# Shaping a nanobody against ThiamineS protein

A glycine in a loop, flanked by an aspartate and an asparagine, is perhaps the most distinctive residue at this site on ThiamineS protein from Methanosarcinales. With no side chain, it leaves its backbone open to an approaching binder, here a nanobody.

Target sequence, possibly one domain of the protein: MDMNRKNDITVDVKIVPDDNSEQSVNIEKGATYEDLLKKLDINEESVIVLNDGNATPIDGVIESGKIQVLKITSGG

Starting nanobody: EVQLVESGGGLVQAGGSLRLFCAASGFTFSGAATAWLRQAPGKRREWVALIGKGGEPQYADSVKDRFTISRDNAKNTVSLQMNSLKPEDTAIYFCARLDFDEPPLWGQGTQVTVSS

Backbone model:
């Protein structure tokens, strides 16, 4: 059960290409994708963020709950 | 059944070009983002290029300006044009469907070998 304040949103996040990486994250309304990456302890310089299947700038405000984080240089 | 099949790999000299294809059966590319990943021996799979659901491309810095991803919705294929190939581009290349509501899907991969 999500016990968030009414000013929070819950977003569903997958980390690609990792298998079984789906998680729900509670974050305040008006947060950016950069804020989300920081909360997940992910280096924003090494990823592409997809919002609903489309790439988005990390300084954009989060408006939907289906987010994929694609690691550009992991393991390299 | 739902499948992705990669093709177009082979042996090429440095500076050469190859075009990879990704064919889908059981679903359409127009409904999801599609990516190319690659895996060199002894390394983790890494991101190469992406075409978003809306058709906007993105590239890893290491391939930017050398590789071009495109989608042909009529043929239900995604392709990767690889120019100015380098030995460090040697890897198995996989295409992958990135639909949040479905498990990740990729094929067997196609080998690209770039000789110096």
């Amino acid at each position: 059960m999500d016990m968030n304040r009414k000013n929070d949103i819950t977003v569903d996040v997958k980390i690609v290409p990792d298998d079984n990486s789906e998680q729900s994250v509670n974050i305040e309304k008006g947060a950016t994708y950069e804020d989300l990456l920081k909360k997940l302890d992910i280096n924003e310089e090494s990823v592409i963020v997809l919002n609903d299947g489309n790439a988005t700038p990390i300084d954009g405000v989060i408006e939907s709950g289906k987010i994929q984080v694609l690691k550009i240089t992991s393991g390299g | 059944e739902v499948q992705l099949v990669e093709s177009g790999g082979g042996l090429v000299q440095a500076g050469g070009s190859l075009r990879l294809f990704c064919a889908a059966s059981g679903f359409t590319f127009s409904g999801a983002a599609t990516a190319w990943l690659r895996q060199a021996p002894g390394k983790r799979r890494e991101w190469v290029a992406l075409i978003g659901k809306g058709g906007e491309p993105q590239y890893a810095d290491s391939v930017k300006d050398r590789f071009t991803i495109s989608r042909d919705n009529a043929k239900n294929t995604v392709s990767l044009q690889m120019n100015s190939l380098k030995p460090e581009d040697t890897a198995i290349y996989f295409c992958a469907r990135l639909d949040f509501d479905e498990p990740p899907l990729w094929g067997q991969g196609t080998q690209v070998t770039v000789s110096s």

Every structure here, and every gain, loss or tie, is a computational estimate rather than a measurement. Residues are numbered sequentially along each chain, without an antibody numbering scheme.

At the start, the binder's CDR2 meets that glycine, target G53, while CDR3 lies against the target's strands and framework W47 rests on target I48, L70 and I72. Each design makes swaps in the binder and is compared with the incumbent, the best design so far.

## Design 1

Would L to F at position 50, with D to Y at position 99, strengthen the binder's grip?

Prediction: No, the pair weakens it, and the starting design remains the incumbent.

Binder L50, in CDR2, packs against the target's own L50, while D99, in CDR3, only grazes target K14 and Q68. The variant has no reliable pose. The added rings may crowd the interface, but neither can be blamed separately.

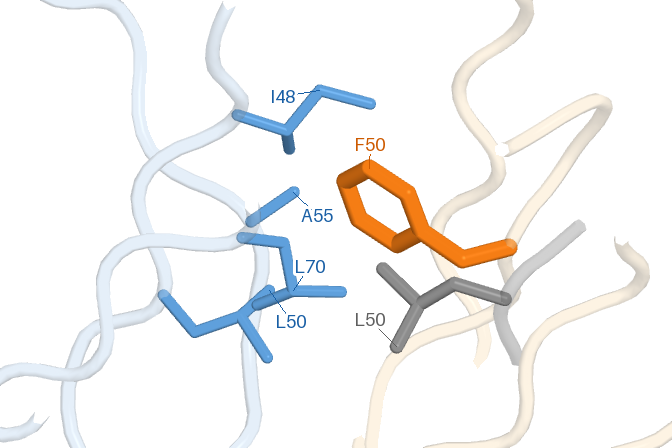
L to F at binder position 50 near target I48, L50, A55 and L70, with the old side chain gray, the new one orange and target residues blue. These views use one predicted model apiece and draw its polar contacts as dashes; the text goes by what most predictions agree on, which may be fewer bonds.

## Design 2

Do A to Y at position 33 and F to V at position 100 make the association less stable?

Prediction: Yes, it becomes far less stable, and both swaps are dropped.

Binder A33, in CDR1, sits against target G53. F100, in CDR3, nestles among target D12, V13, K14, E22, K66, I67 and Q68, where the carbon stems of polar side chains can cradle a ring. No dependable pose emerges. Valine may underfill that space, tyrosine may be too large at 33, or both.

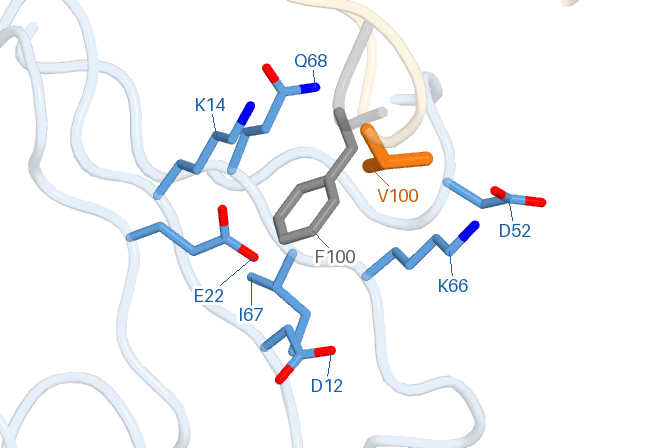
F to V at position 100, laid onto the earlier pose, with target D12, K14, E22, K66 and Q68.

## Design 3

Is the variant with E to W at position 102 predicted to bind more strongly?

Prediction: No, it appears comparable, so the incumbent stays.

Binder E102, in CDR3, hydrogen-bonds to target K14 through its backbone. W102 merely brushes K14, and its large ring apparently finds little to cover.

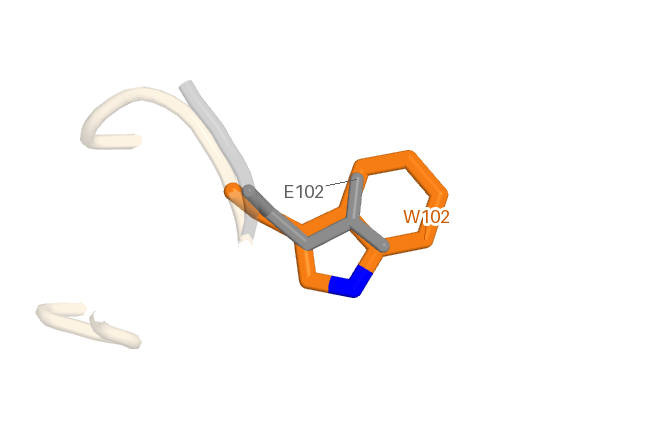
E to W at position 102, with no target residue close enough to draw.

## Design 4

Would L to Y at position 50 and G to N at position 54 be worth keeping?

Prediction: No, binding declines with them, and the pair is set aside.

The incumbent has leucine against leucine at position 50, and the backbone of its CDR2 residue G54 hydrogen-bonds to target N54. The variant's placement is too uncertain to read contacts from. A ring at 50 again accompanies a loss, though again with a partner swap.

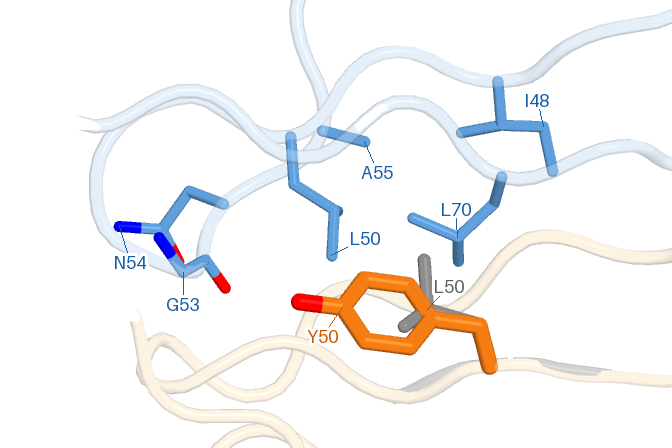
L to Y at position 50, laid onto the earlier pose, with target I48, L50, G53, A55 and L70.

## Design 5

Would you expect L to W at position 50 and F to Q at position 100 to destabilise the complex?

Prediction: Yes, it is likely destabilised by a wide margin, and neither swap is kept.

No trustworthy pose is found. Tryptophan is much bulkier than the leucine facing target L50, and flexible, polar glutamine lacks the flat surface that F100 lays against the target's strands. Either could matter.

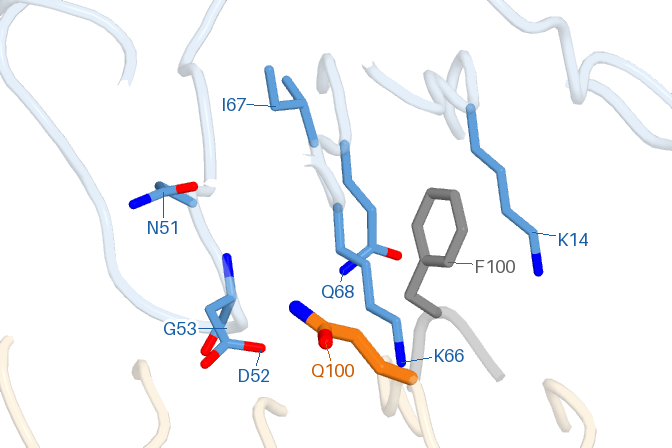
F to Q at position 100, laid onto the earlier pose, with target K14, D52, K66, I67 and Q68.

## Design 6

Would Q to F at position 58, with P to V at position 104, tighten the binder's hold?

Prediction: Yes, it strengthens binding greatly, and this design becomes the incumbent.

In CDR2, F58 touches target A55 as glutamine did, but with a more hydrophobic surface. In CDR3, P104 has no consistent contact, whereas V104 reaches target V16, P17 and N20. Both swaps plausibly bury more nonpolar surface, and their shares of the gain cannot be separated.

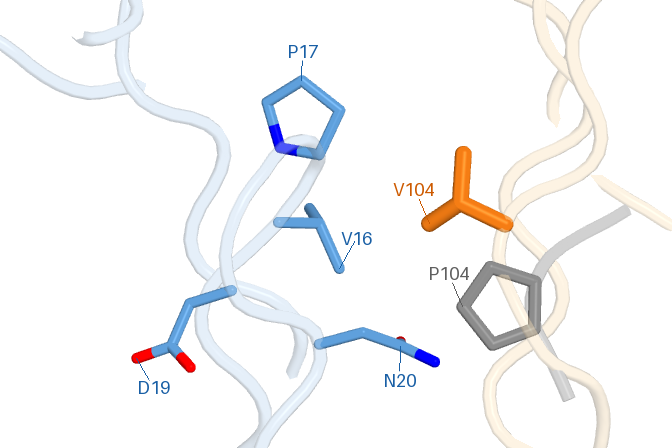
P to V at position 104, with target V16, P17, D19 and N20.

## Design 7

Do G to A at position 54 and D to W at position 99 loosen the association?

Prediction: Yes, it becomes less stable, so both are discarded.

Binder A54 keeps the backbone hydrogen bond to target N54. W99 skims target K14 and Q68, where aspartate skims only Q68, and binder E102 regains its backbone bond to K14. These contacts do not explain the decline.

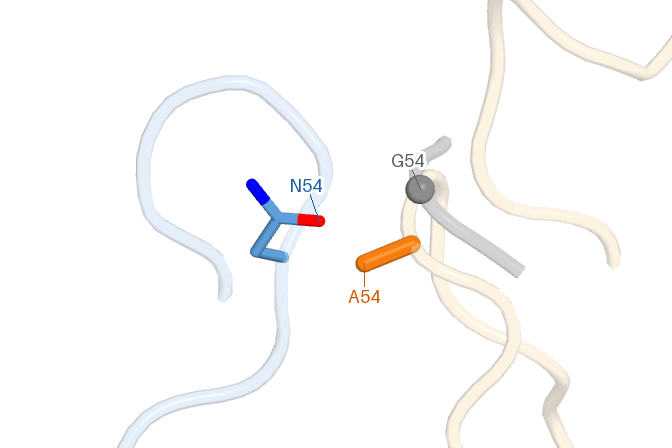
G to A at position 54, with target N54.

## Design 8

Is the variant with F to Y at position 100 expected to bind more tightly?

Prediction: No, it appears comparable, and phenylalanine stays.

Binder Y100 keeps the ring's packing and the backbone bond to target K14. Its hydroxyl adds hydrogen bonds to target E22 and the backbone of V13. These may only repay the cost of taking the hydroxyl out of water.

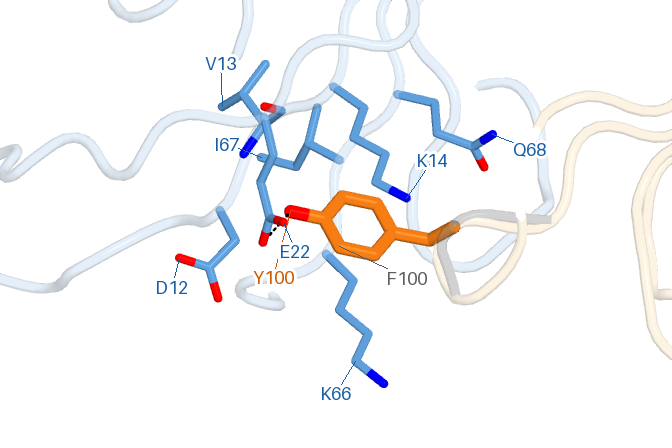
F to Y at position 100, with target D12, V13, K14, E22, K66, I67 and Q68.

## Design 9

If G to N at position 54 were adopted alone, would it be worth keeping?

Prediction: Yes, binding improves, making this the new incumbent.

Binder N54 retains the backbone hydrogen bond to target N54 and now also packs against it. Asparagine tolerates many backbone shapes that glycine favors, so it may add contact without straining the loop. This points to tyrosine at 50 as the trouble in design 4, although the background differs.

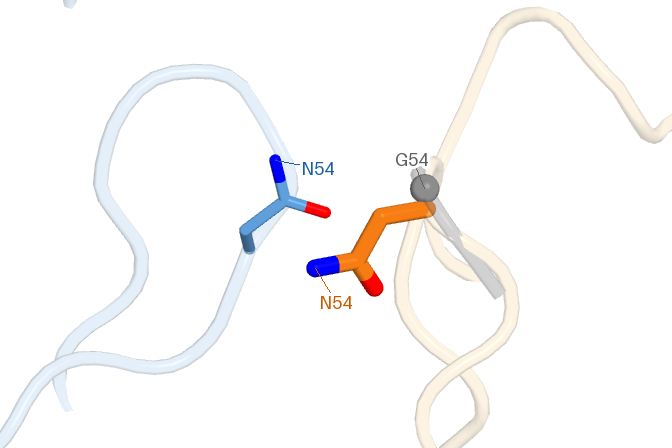
G to N at position 54, with target N54.

## Design 10

Would you expect D to S at position 101 to destabilise the complex?

Prediction: No, stability likely stays the same, and the incumbent stands.

Binder D101, in CDR3, packs against target K66 and forms a salt bridge with it. Serine gives up both and only grazes K14, while framework R44 picks up contact with target G75. The bridge seems to contribute little, perhaps because water competes for both charges.

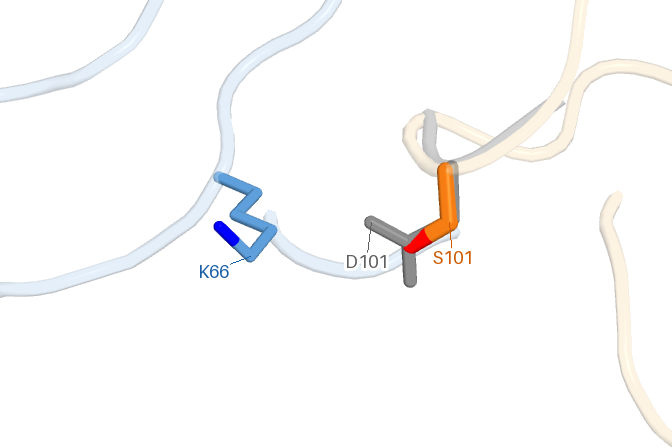
D to S at position 101, with target K66.

## Design 11

Would L to I at position 98 strengthen the grip?

Prediction: No, it weakens the grip severely, and leucine is retained.

Binder L98, in CDR3, packs against target V16, L50 and L70, and its backbone hydrogen-bonds to Q68. Isoleucine keeps only the V16 contact, and binder V104 loses its own hold on V16. The two side chains are equal in size, but isoleucine branches closer to the backbone, which probably spoils the fit.

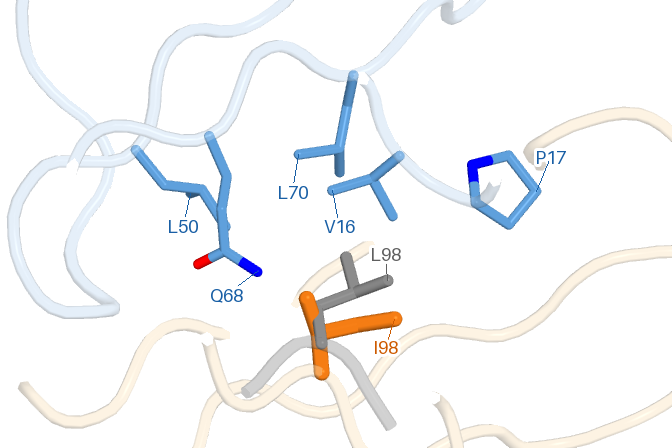
L to I at position 98, with target V16, P17, L50, Q68 and L70.

## Design 12

Do F to A at position 29 and E to S at position 102 make the association less stable?

Prediction: No, it becomes more stable, and the new incumbent carries both.

Neither residue at CDR1 position 29 touches the target consistently. S102 lightly meets target K14 and N20, where glutamate brushes only K14. Elsewhere, framework R45 gains a salt bridge with target D18. The benefit may come indirectly from a shift in how the binder sits, and neither swap can claim it alone.

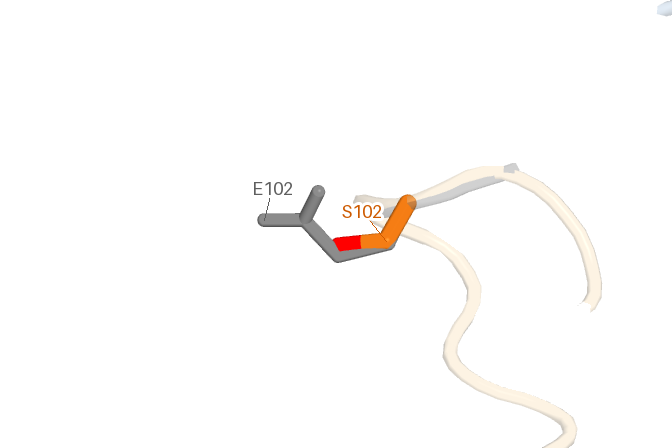
E to S at position 102, with no target residue near enough to draw.

## Design 13

Is the variant with D to Q at position 101 predicted to bind more strongly?

Prediction: No, it appears comparable, so aspartate remains.

Neutral glutamine loses the salt bridge and packing with target K66, making only glancing contact with K66 and K14. As with serine, that charge pair looks dispensable.

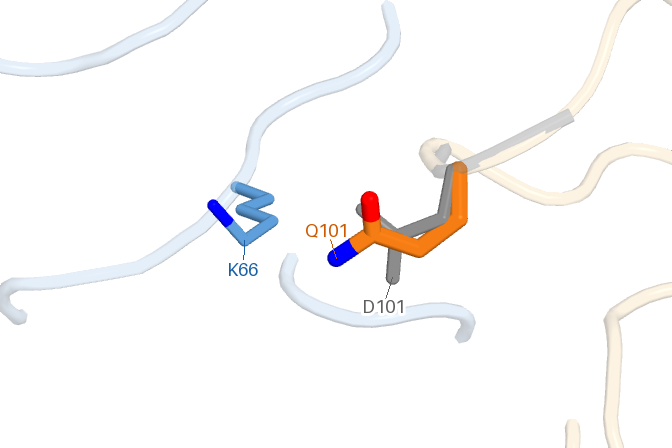
D to Q at position 101, with target K66.

## Design 14

Would L to Y at position 50 and F to V at position 100 be worth adopting?

Prediction: No, binding declines steeply, and the incumbent is unchanged.

Binder Y50 packs on target L50 and L70 and hydrogen-bonds to the backbone of G53. V100 keeps its backbone bond to target K14 but packs only against D52 and Q68, leaving most of the ring's site unfilled.

Binder L37 gains contact with target P17, and the backbones of D99 and S102 bond to K14. However, binder W47 loses its packing on target L70 and its backbone bond to I72, and R45 loses its backbone bond to S74. The new contacts apparently cannot offset those lost.

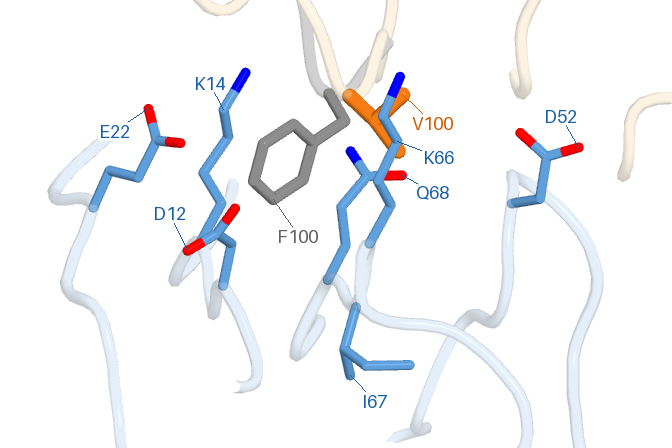
F to V at position 100, with target D12, K14, E22, D52, K66, I67 and Q68.

## Design 15

Would you expect A to V at position 33 and F to Y at position 100 to destabilise the complex?

Prediction: Yes, it is likely destabilised, and the pair is dropped.

Binder V33 touches target L50 as well as G53, and Y100 keeps the ring's contacts while bonding to E22. Binder L50 gains contact with target I48, and the two N54 residues gain a hydrogen bond. Yet binder L98 loses both target L50 and its bond to Q68. Since Y100 alone is neutral in design 8, valine may be crowding L98 out.

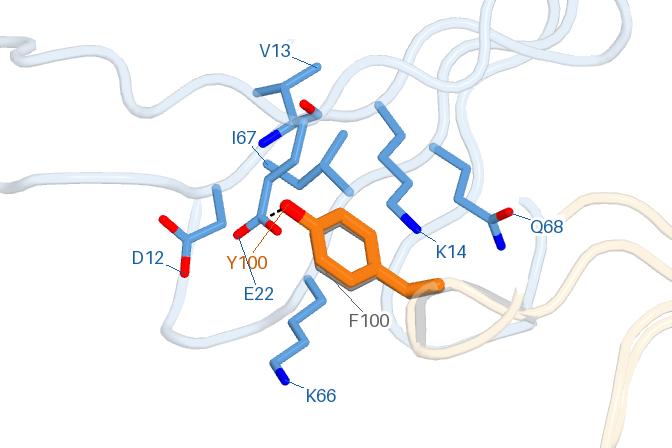
F to Y at position 100, with target D12, V13, K14, E22, K66, I67 and Q68.

## Design 16

Would K to R at position 53 give the binder a firmer hold?

Prediction: No, binding stays roughly where it is, and lysine is kept.

Binder K53, in CDR2, forms a salt bridge with target D52, packs on G53, and bonds through its backbone to G53 and N54. Arginine preserves all this and adds a hydrogen bond to the backbone of D52. Either long, positive side chain seems to serve.

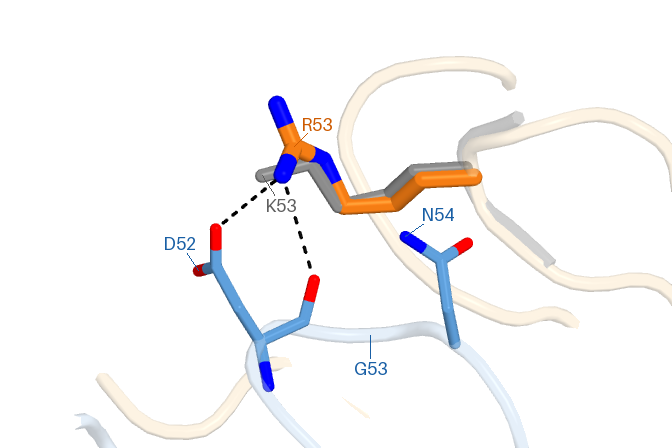
K to R at position 53, with target D52, G53 and N54.

## Design 17

Do L to H at position 98 and F to Y at position 100 make the association less stable?

Prediction: Yes, it becomes less stable, and neither is carried forward.

Binder H98 keeps only target L70, losing V16, L50 and the bond to Q68. Y100 again holds its place and bonds to E22. Further losses are binder R45's bridge to target D18, W47's contact with L70 and V104's with V16. Polar histidine in a hydrophobic patch is the likelier cause, given the earlier tolerance for Y100.

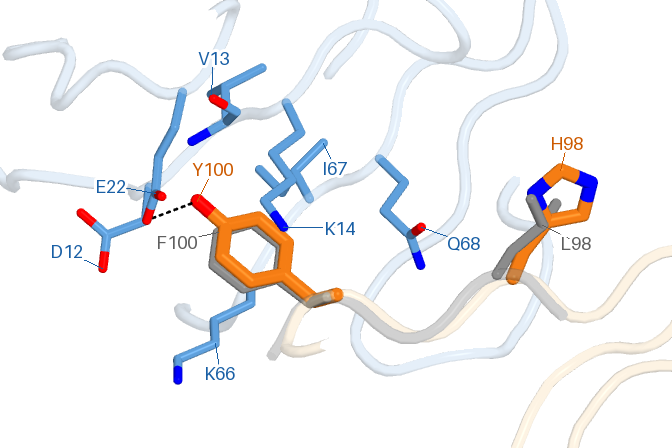
L to H at position 98 and F to Y at position 100, with target D12, K14, E22, K66 and Q68.

## The resulting nanobody

The best overall is design 12: EVQLVESGGGLVQAGGSLRLFCAASGFTASGAATAWLRQAPGKRREWVALIGKNGEPFYADSVKDRFTISRDNAKNTVSLQMNSLKPEDTAIYFCARLDFDSPVLWGQGTQVTVSS

It carries F to A at position 29, G to N at 54, Q to F at 58, E to S at 102 and P to V at 104. It is predicted to bind far better than the start, with a confidently modelled interface in which binder F58 now rests on target I48 and framework W106 on P17.

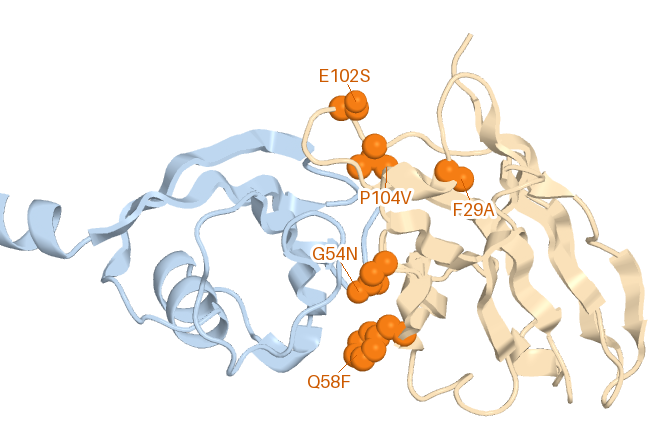
The whole final complex, with the target pale blue, the binder pale orange and the side chains that differ from the start as orange spheres.

## What this target wants

The predictions favor a closely fitted hydrophobic center: leucine at binder position 98 against target V16, L50 and L70, with binder W47 covering target I48, L70 and I72. They also favor an aromatic ring at binder position 100, either phenylalanine or tyrosine, among the target's strand residues.

Around that center, the favored binder has F58 and V104, tested only together, and asparagine at 54 against target N54. Lysine or arginine at 53 pairs with target D52, while binder R45 reaches target D18 and S74. Binder positions 101 and 102 look tolerant, and the A29 and S102 pair helps without clear direct contacts.

The predictions argue most clearly against isoleucine at binder position 98. Histidine there, larger side chains at 33 or 50, bulky rings at 99 and loss of the ring at 100 are also best avoided, though each of these is seen only alongside another swap.